The starting design is an 83-residue helical minibinder set against an HTH cro/C1-type domain-containing protein.

Target sequence: MFWDNFKKICDEKGLKPTPVLKECGISTGSIGRWQKGASPYADAVLTIAEYLNCSTDVLLRGSEYIRSGENQVSSDELKMLEMYRYLPEASQEFIYDSIEAAYEKEIKRKEASSQSLA

Starting binder: GMSLEELKEKILKILEEYAKSGKKKGEESLEDILLTILYLAEEEDVDEEDVDDVVIEDIFSEKDRKIIKSLVKEYKEEKKKSQ

Predicted starting complex, target first:
Amino acid sequence: MFWDNFKKICDEKGLKPTPVLKECGISTGSIGRWQKGASPYADAVLTIAEYLNCSTDVLLRGSEYIRSGENQVSSDELKMLEMYRYLPEASQEFIYDSIEAAYEKEIKRKEASSQSLA
Amino acid sequence: GMSLEELKEKILKILEEYAKSGKKKGEESLEDILLTILYLAEEEDVDEEDVDDVVIEDIFSEKDRKIIKSLVKEYKEEKKKSQ
Repeated sequence: MFWDNFKKICDEKGLKPTPVLKECGISTGSIGRWQKGASPYADAVLTIAEYLNCSTDVLLRGSEYIRSGENQVSSDELKMLEMYRYLPEASQEFIYDSIEAAYEKEIKRKEASSQSLA
Repeated sequence: GMSLEELKEKILKILEEYAKSGKKKGEESLEDILLTILYLAEEEDVDEEDVDDVVIEDIFSEKDRKIIKSLVKEYKEEKKKSQ
């Protein structure tokens, strides 16, 4: 439910729900309806998501939505990308070089295996 | 001072008069309106003026709006004194 998800995200970020609504310019008059499981109009959800720096899916579903048929990135891969982006540029460069070296070594190993089948 | 249940009962009596009027605030039920007022009454970061977001002047008489806001203000002030 939107209200439960919104409160959870606010709590995780050290924010209070009502001040967030006021900062977003969103009326508090419908909180009771949201507490019973309704959602705000889409424009309000978009505004709140932008303010909280989260997706509308997290607000509406409680989790990210991954479309069927898209190339899937695992949760571990997403965490690795988040950690990578957090690091200083010099550390990023080191990690990239290490991945590239390992990848090139593996490509050469597989090529050698294919050629030995003659 | 006044308990949350006492506040709820006093506000509900006023909302029952609104229900008899046949006027409607969008998709909000009487219960939805009550829940919003009670939430705002408990919330430390808002005051009774935020009640105007739910008890709009197109639907509620000025008399009833003032009574509800006064009840919420009284509840908040009593809550602060007991802390």

The binder's second helix lies across the target's Gly29 to Lys36 stretch, with binder Tyr39 against target Trp3 and Ile31. The loop before that helix reaches target Ser30 and Arg33, and the loop after it meets target Lys16, Thr18 and Pro19. The third helix faces target Lys22, Thr28 and Gly29. Nothing here is measured in a lab: every structure and every effect comes from computation.

Q: Round 1 makes the binder mutations E43D/K80R. What happens?

A: The result is a predicted gain, and it becomes the best design so far. Glu43, in the loop after the second helix, only rests against target Thr18, whereas the shorter Asp43 also hydrogen-bonds to it. Nearby, binder Asp45 trades its salt bridge with target Lys16 for simple contact. Position 80 has no lasting target contact either way, so Asp43 is the likelier cause, though it is not tested alone.

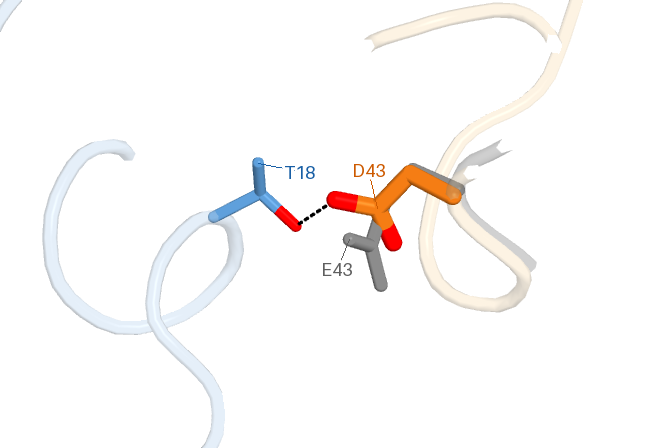
E43D beside target Thr18, with the old side chain in gray, the new one in orange and the target in blue. Throughout, dashed lines are the polar contacts of just the one model drawn; a bond that most other predictions lack is treated as absent in the text.

Q: How does G1S/E28N/D32E/K73R fare in round 2?

A: The modelled interaction gets stronger, and all four mutations carry forward. In the loop, Asn28 still touches target Arg33 but gives up Glu28's salt bridge to it and hydrogen bond to target Ser30. Binder Glu27 now pairs with the arginine instead. On the second helix, Glu32 lies against target Gly32 and Arg33, dropping Asp32's salt bridge to target Lys36. Positions 1 and 73 make no regular contact. The benefit may come from this rearrangement around the arginine.

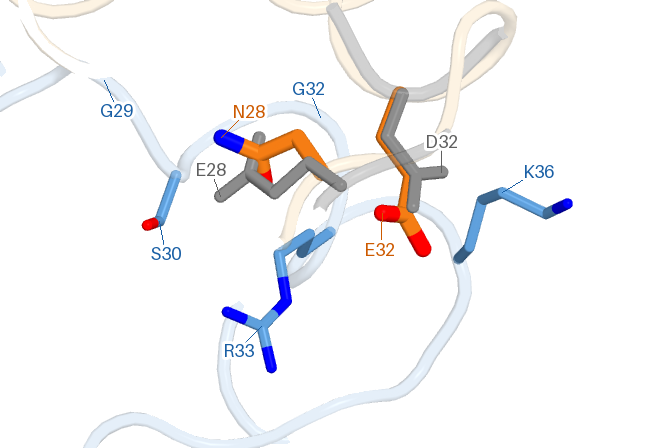
D32E and E28N near target Ser30, Gly32, Arg33 and Lys36.

Q: What does E31D/D43L do in round 3?

A: It brings a large predicted loss and is dropped. Asp31 keeps the salt bridge to target Lys36 but lies less closely against it. Leu43 touches target Thr18 yet has no polar group to bond with it. Binder Asp45 and Val46 lose their contacts too, suggesting that Asp43 helps seat the whole loop.

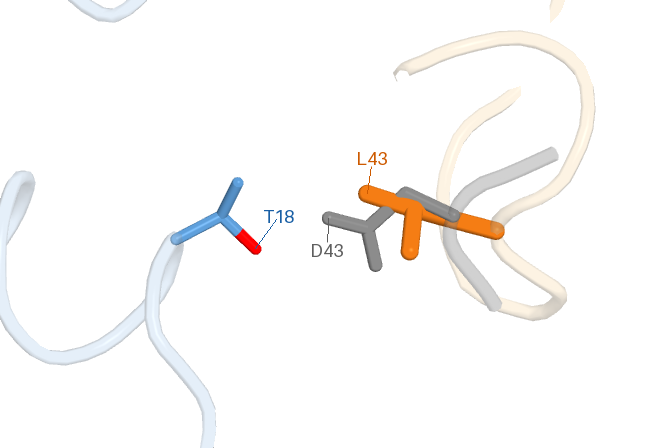
D43L next to target Thr18.

Q: Round 4 tries N28E/L40Y/V46L/V54Y. What is the effect?

A: Predicted affinity is far lower, so the round 2 design stays. The variant cannot be placed reliably on the target, leaving its contacts unknown. Binder Leu40, Val46 and Val54 sit near target Thr28, Thr18 and Gly29 respectively, and all become larger, so crowding is plausible.

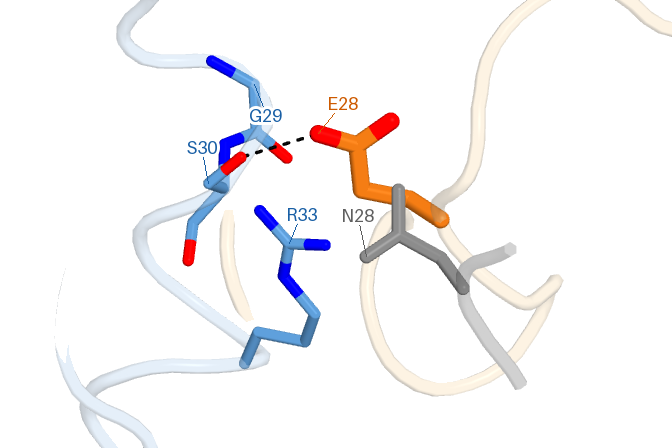
N28E with target Gly29, Ser30 and Arg33.

Q: What comes of E49S/D58N in round 5?

A: This is a better predicted binder and becomes the best design so far. Each mutation removes a negative charge from the third helix, but neither position holds a contact with the target before or after. Elsewhere, binder Glu27 settles against target Arg33. The contacts do not clearly explain the gain.

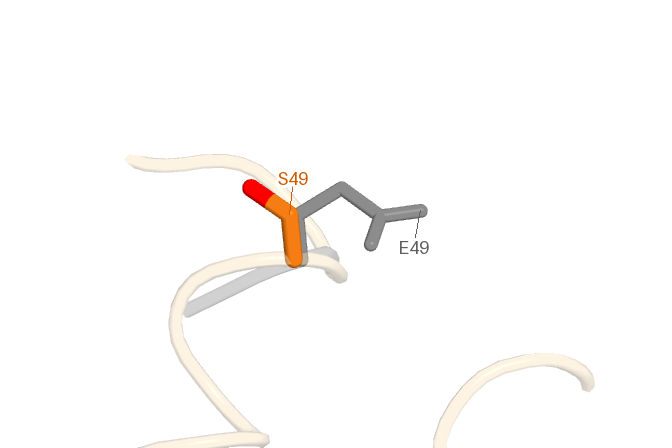
E49S, with no target residue close enough to be drawn.

Q: How does round 6 go, with D43E/D53E?

A: The predicted effect is strongly negative, and neither mutation is kept. Each preserves the charge while adding a methylene group. Glu43 loses hold of target Thr18. On the third helix, Asp53 hydrogen-bonds to target Thr28, including its backbone; Glu53 loses the backbone bond and leans toward target Ser27. Side-chain length seems to matter beyond charge.

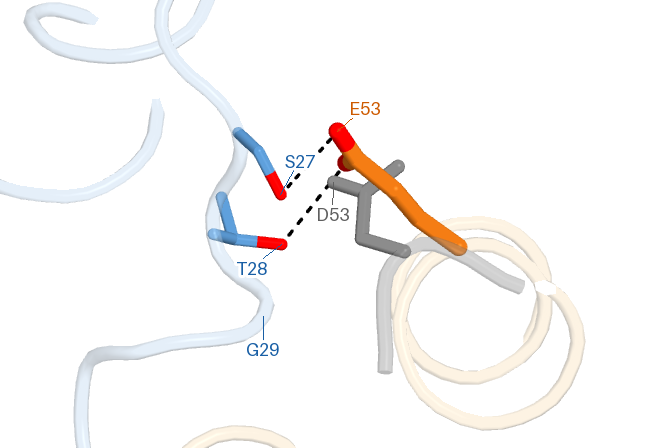
D53E alongside target Ser27, Thr28 and Gly29.

Q: What follows from E32F/L40N in round 7?

A: The modelled interaction gets much weaker, and the pair is discarded. No trustworthy arrangement of the complex emerges. An aromatic ring replaces the acid beside target Arg33, and a polar amide replaces a leucine that grazes target Thr18, Thr28 and Ile31. Either could be responsible.

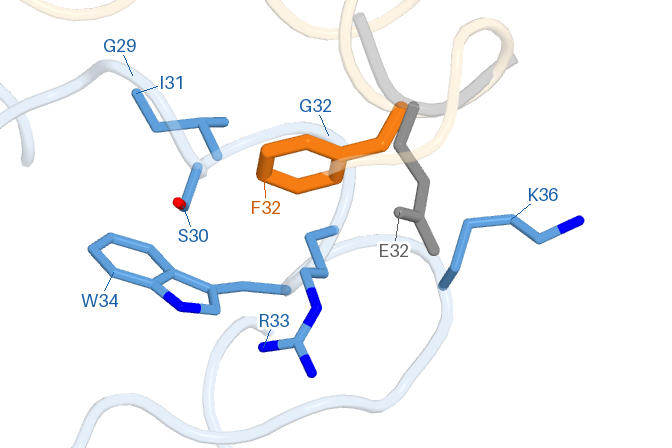
E32F overlaid on the earlier design's pose, near target Gly32, Arg33 and Lys36.

Q: Round 8 introduces E27Q/E31W/E32Y/L35Y. How does it compare?

A: It is a far poorer predicted binder than the round 5 design, which stays. Gln27 loses Glu27's salt bridge to target Arg33 and hydrogen bond to target Tyr41, while Trp31 loses the salt bridge to target Lys36. Tyr32 lies along target Gly32, Arg33 and Lys36, and Tyr35 meets that lysine as Leu35 does. Aromatic contact apparently cannot replace acids on this positively charged patch.

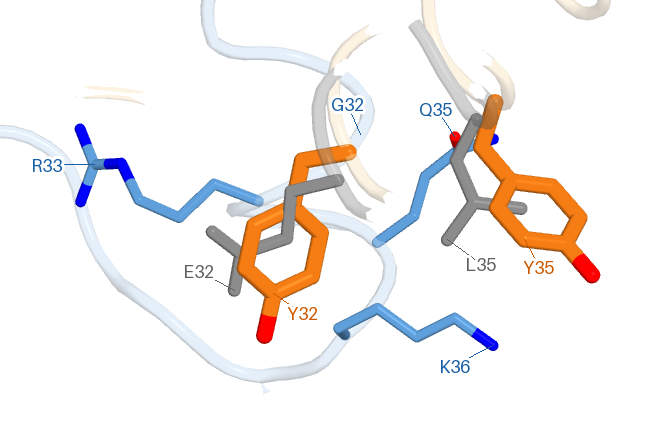
E32Y and L35Y facing target Gly32, Arg33, Gln35 and Lys36.

Q: What about E27D/E32D/L40E/D45E in round 9?

A: A large predicted loss rules it out. The binder's placement is too uncertain to read contacts. The acids by target Arg33 get shorter, the one by target Lys16 and Pro19 gets longer, and a charge replaces hydrophobic Leu40. Their effects cannot be separated.

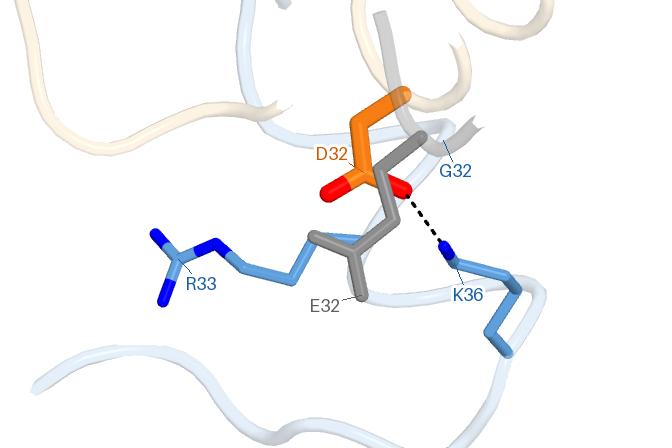
E32D near target Gly32, Arg33 and Lys36.

Q: Where does E32Y/E57Q lead in round 10?

A: Predicted affinity falls sharply, and the variant is set aside. Tyr32 keeps Glu32's contacts and adds target Lys36, but carries no charge to complement Arg33. On the third helix, Glu57 hydrogen-bonds to target Ser27, whereas Gln57 only brushes it. Losing either carboxylate could account for the drop.

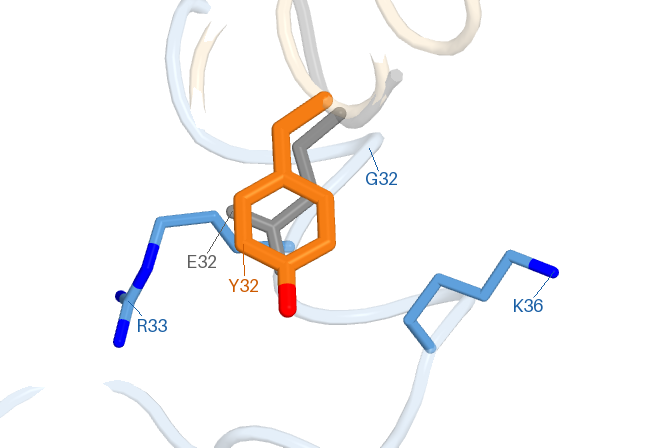
E32Y beside target Gly32, Arg33 and Lys36.

Q: Round 11 applies V46N/D53H. What is the result?

A: The modelled interaction weakens greatly, so neither mutation carries forward. Polar Asn46 hardly reaches target Thr18, which Val46 rests against. His53 loses Asp53's hydrogen bonding to target Thr28, and binder Val54 leaves target Gly29. A new salt bridge from binder Asp47 to target Lys22 evidently does not compensate.

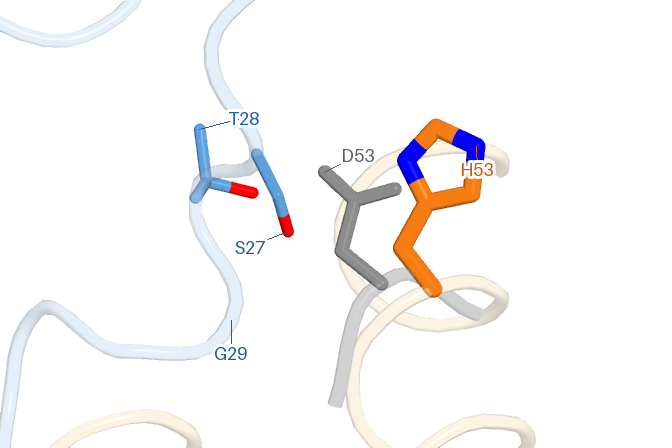
D53H with target Ser27, Thr28 and Gly29.

Q: How does N28Q/D53L perform in round 12?

A: It is a poorer predicted binder and is not kept. Gln28 stays against target Arg33 and adds a hydrogen bond to the backbone of target Gly29. Leu53, however, cannot bond to target Thr28, and binder Glu27 loses its bond to target Tyr41. The new bond may partly offset these losses, which would fit a milder drop than with the other position 53 variants.

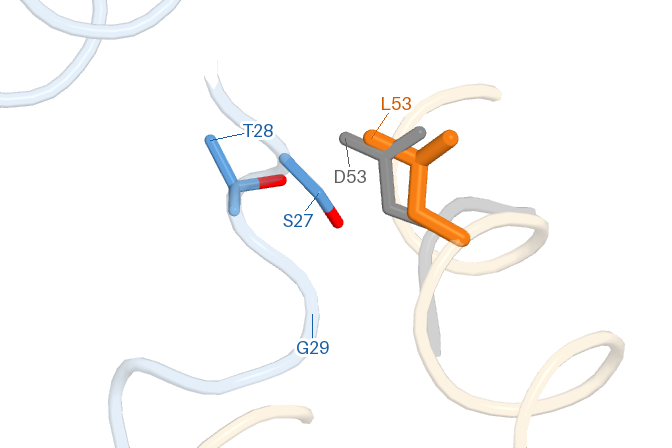
D53L by target Ser27, Thr28 and Gly29.

Q: What happens with L35P/Y39E in round 13?

A: The predicted effect is heavily negative, and the pair is dropped. The complex has no dependable modelled geometry. Proline may disrupt the second helix where Leu35 meets target Lys36, and glutamate puts a charge where Tyr39's ring covers the hydrophobic target residues Trp3 and Ile31.

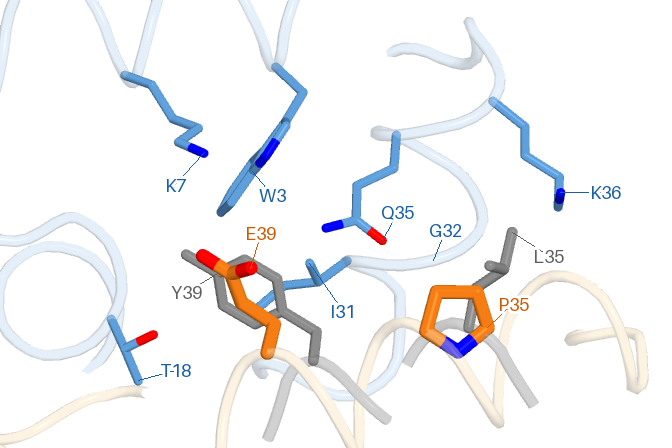
Y39E and L35P near target Trp3, Ile31 and Lys36.

Q: Round 14 brings N28A/L40Q/V46P/V54F. How does it do?

A: Predicted affinity is much lower, leaving the best design so far unchanged. Ala28 still touches target Arg33, and Gln40 gains a hydrogen bond to target Thr28. But Pro46 loses target Thr18, and Phe54 only skims target Gly29, where valine fits closely. Despite a new salt bridge from binder Glu44 to target Lys16, the fit appears disturbed.

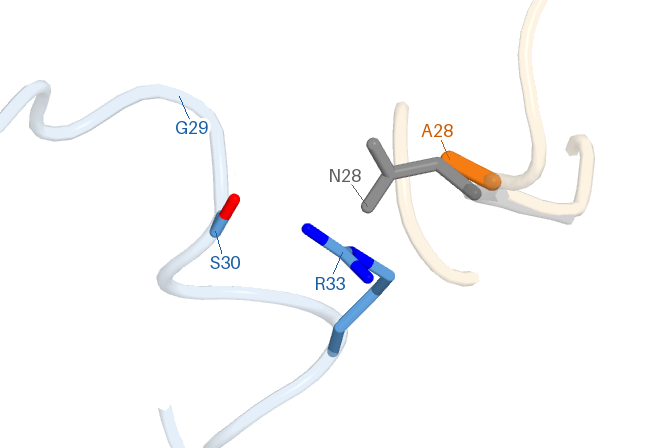
N28A with target Gly29, Ser30 and Arg33.

Q: What does E27M/E32V/D53G/V54A give in round 15?

A: It gives a large predicted loss and is discarded. Met27 lets go of target Arg33 and Tyr41, while Val32 keeps Glu32's contacts without its charge. Gly53 and Ala54 scarcely reach the target. The backbone of binder Asp50 picks up a bond to target Thr28, but that seems too little with three acids gone.

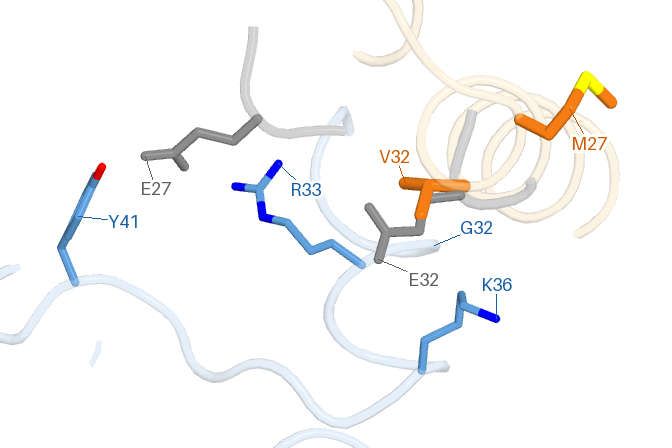
E32V and E27M around target Gly32, Arg33, Lys36 and Tyr41.

Q: How does E32D/D53E turn out in round 16?

A: The modelled interaction is far weaker, so both mutations are dropped. Asp32 regains the salt bridge to target Lys36 but leaves target Gly32. Glu53 keeps the hydrogen bonding to target Thr28 this time and touches target Ser27 instead of lying against the threonine. Binder Asp43 also sits less closely on target Thr18. With charges unchanged, a subtle misfit is possible, but the contacts do not explain so large a loss.

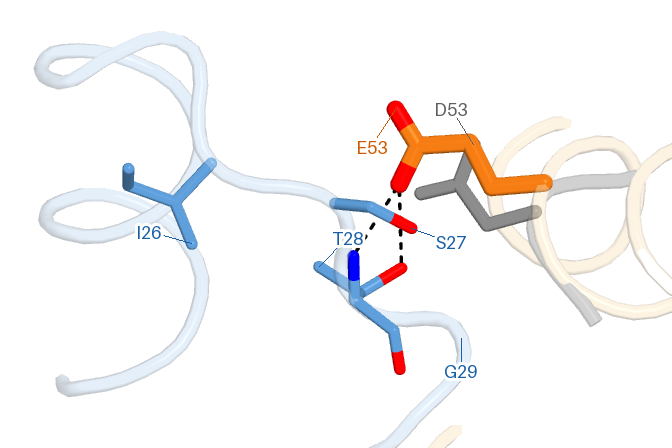
D53E next to target Ile26, Ser27, Thr28 and Gly29.

Q: Round 17 tests E32I/L40F. What is the outcome?

A: This is a much poorer predicted binder and is not adopted. Ile32 contacts target Gly32, Arg33 and Lys36, and Phe40 presses against target Thr28. Meanwhile binder Glu27 loses its bond to target Tyr41, and binder Asp43 loosens against target Thr18. The added hydrophobic contact may come at the expense of the polar fit.

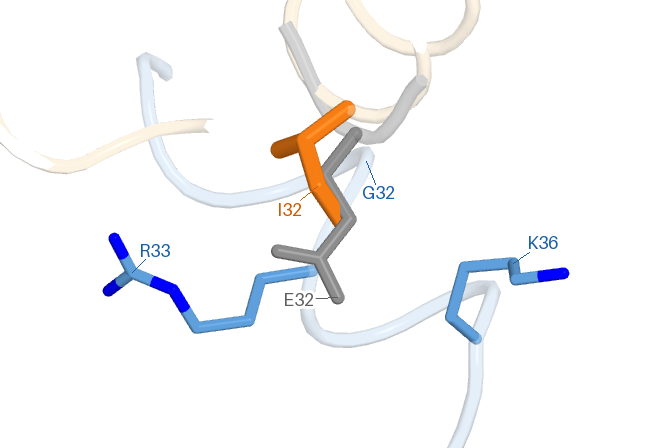
E32I facing target Gly32, Arg33 and Lys36.

The best design overall is that of round 5, carrying G1S/E28N/D32E/E43D/E49S/D58N/K73R/K80R. It is a far better predicted binder than the start, and its interface is modelled with confidence.

Final binder: SMSLEELKEKILKILEEYAKSGKKKGENSLEEILLTILYLAEDEDVDESDVDDVVIENIFSEKDRKIIKSLVREYKEEKRKSQ

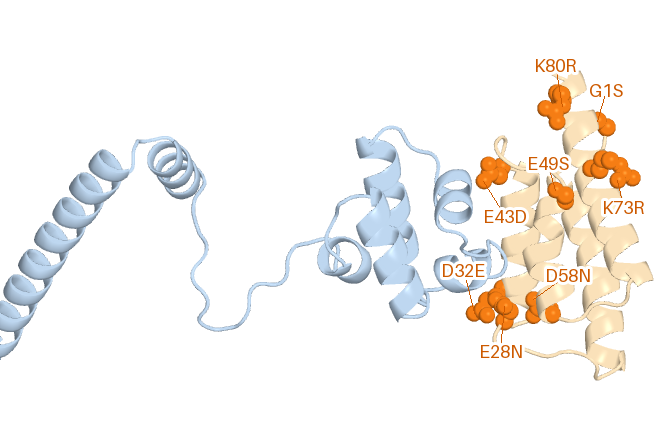
The whole final complex, with the target in pale blue, the binder in pale orange and side chains that differ from the start as orange spheres.

Q: What does this target want from a binder?

A: The predictions favor acids of particular lengths around a compact hydrophobic center, though mutations always come in groups, so each preference is an inference. Binder Glu27 and Glu32 suit target Arg33, with Asn28 alongside, and Glu31 pairs with target Lys36. The shorter aspartate is favored at binder positions 43 and 53, bonding to target Thr18 and Thr28. Binder Asp45 meets target Lys16 and Pro19, Asp50 pairs with target Lys22, and Glu57 bonds to target Ser27.

In the center, the favored design keeps Tyr39 over target Trp3 and Ile31, Leu35 against target Lys36, and Thr36 bonded to the backbone of target Gly32. Its valines at 46 and 54 fit target Thr18 and Gly29. Leu40 hardly contacts the target, yet every variant replacing it is a large predicted loss.

The predictions argue against swapping the interface acids for hydrophobic or aromatic residues, treating aspartate and glutamate as interchangeable, enlarging the valines, or putting proline in the second helix or the loop after it.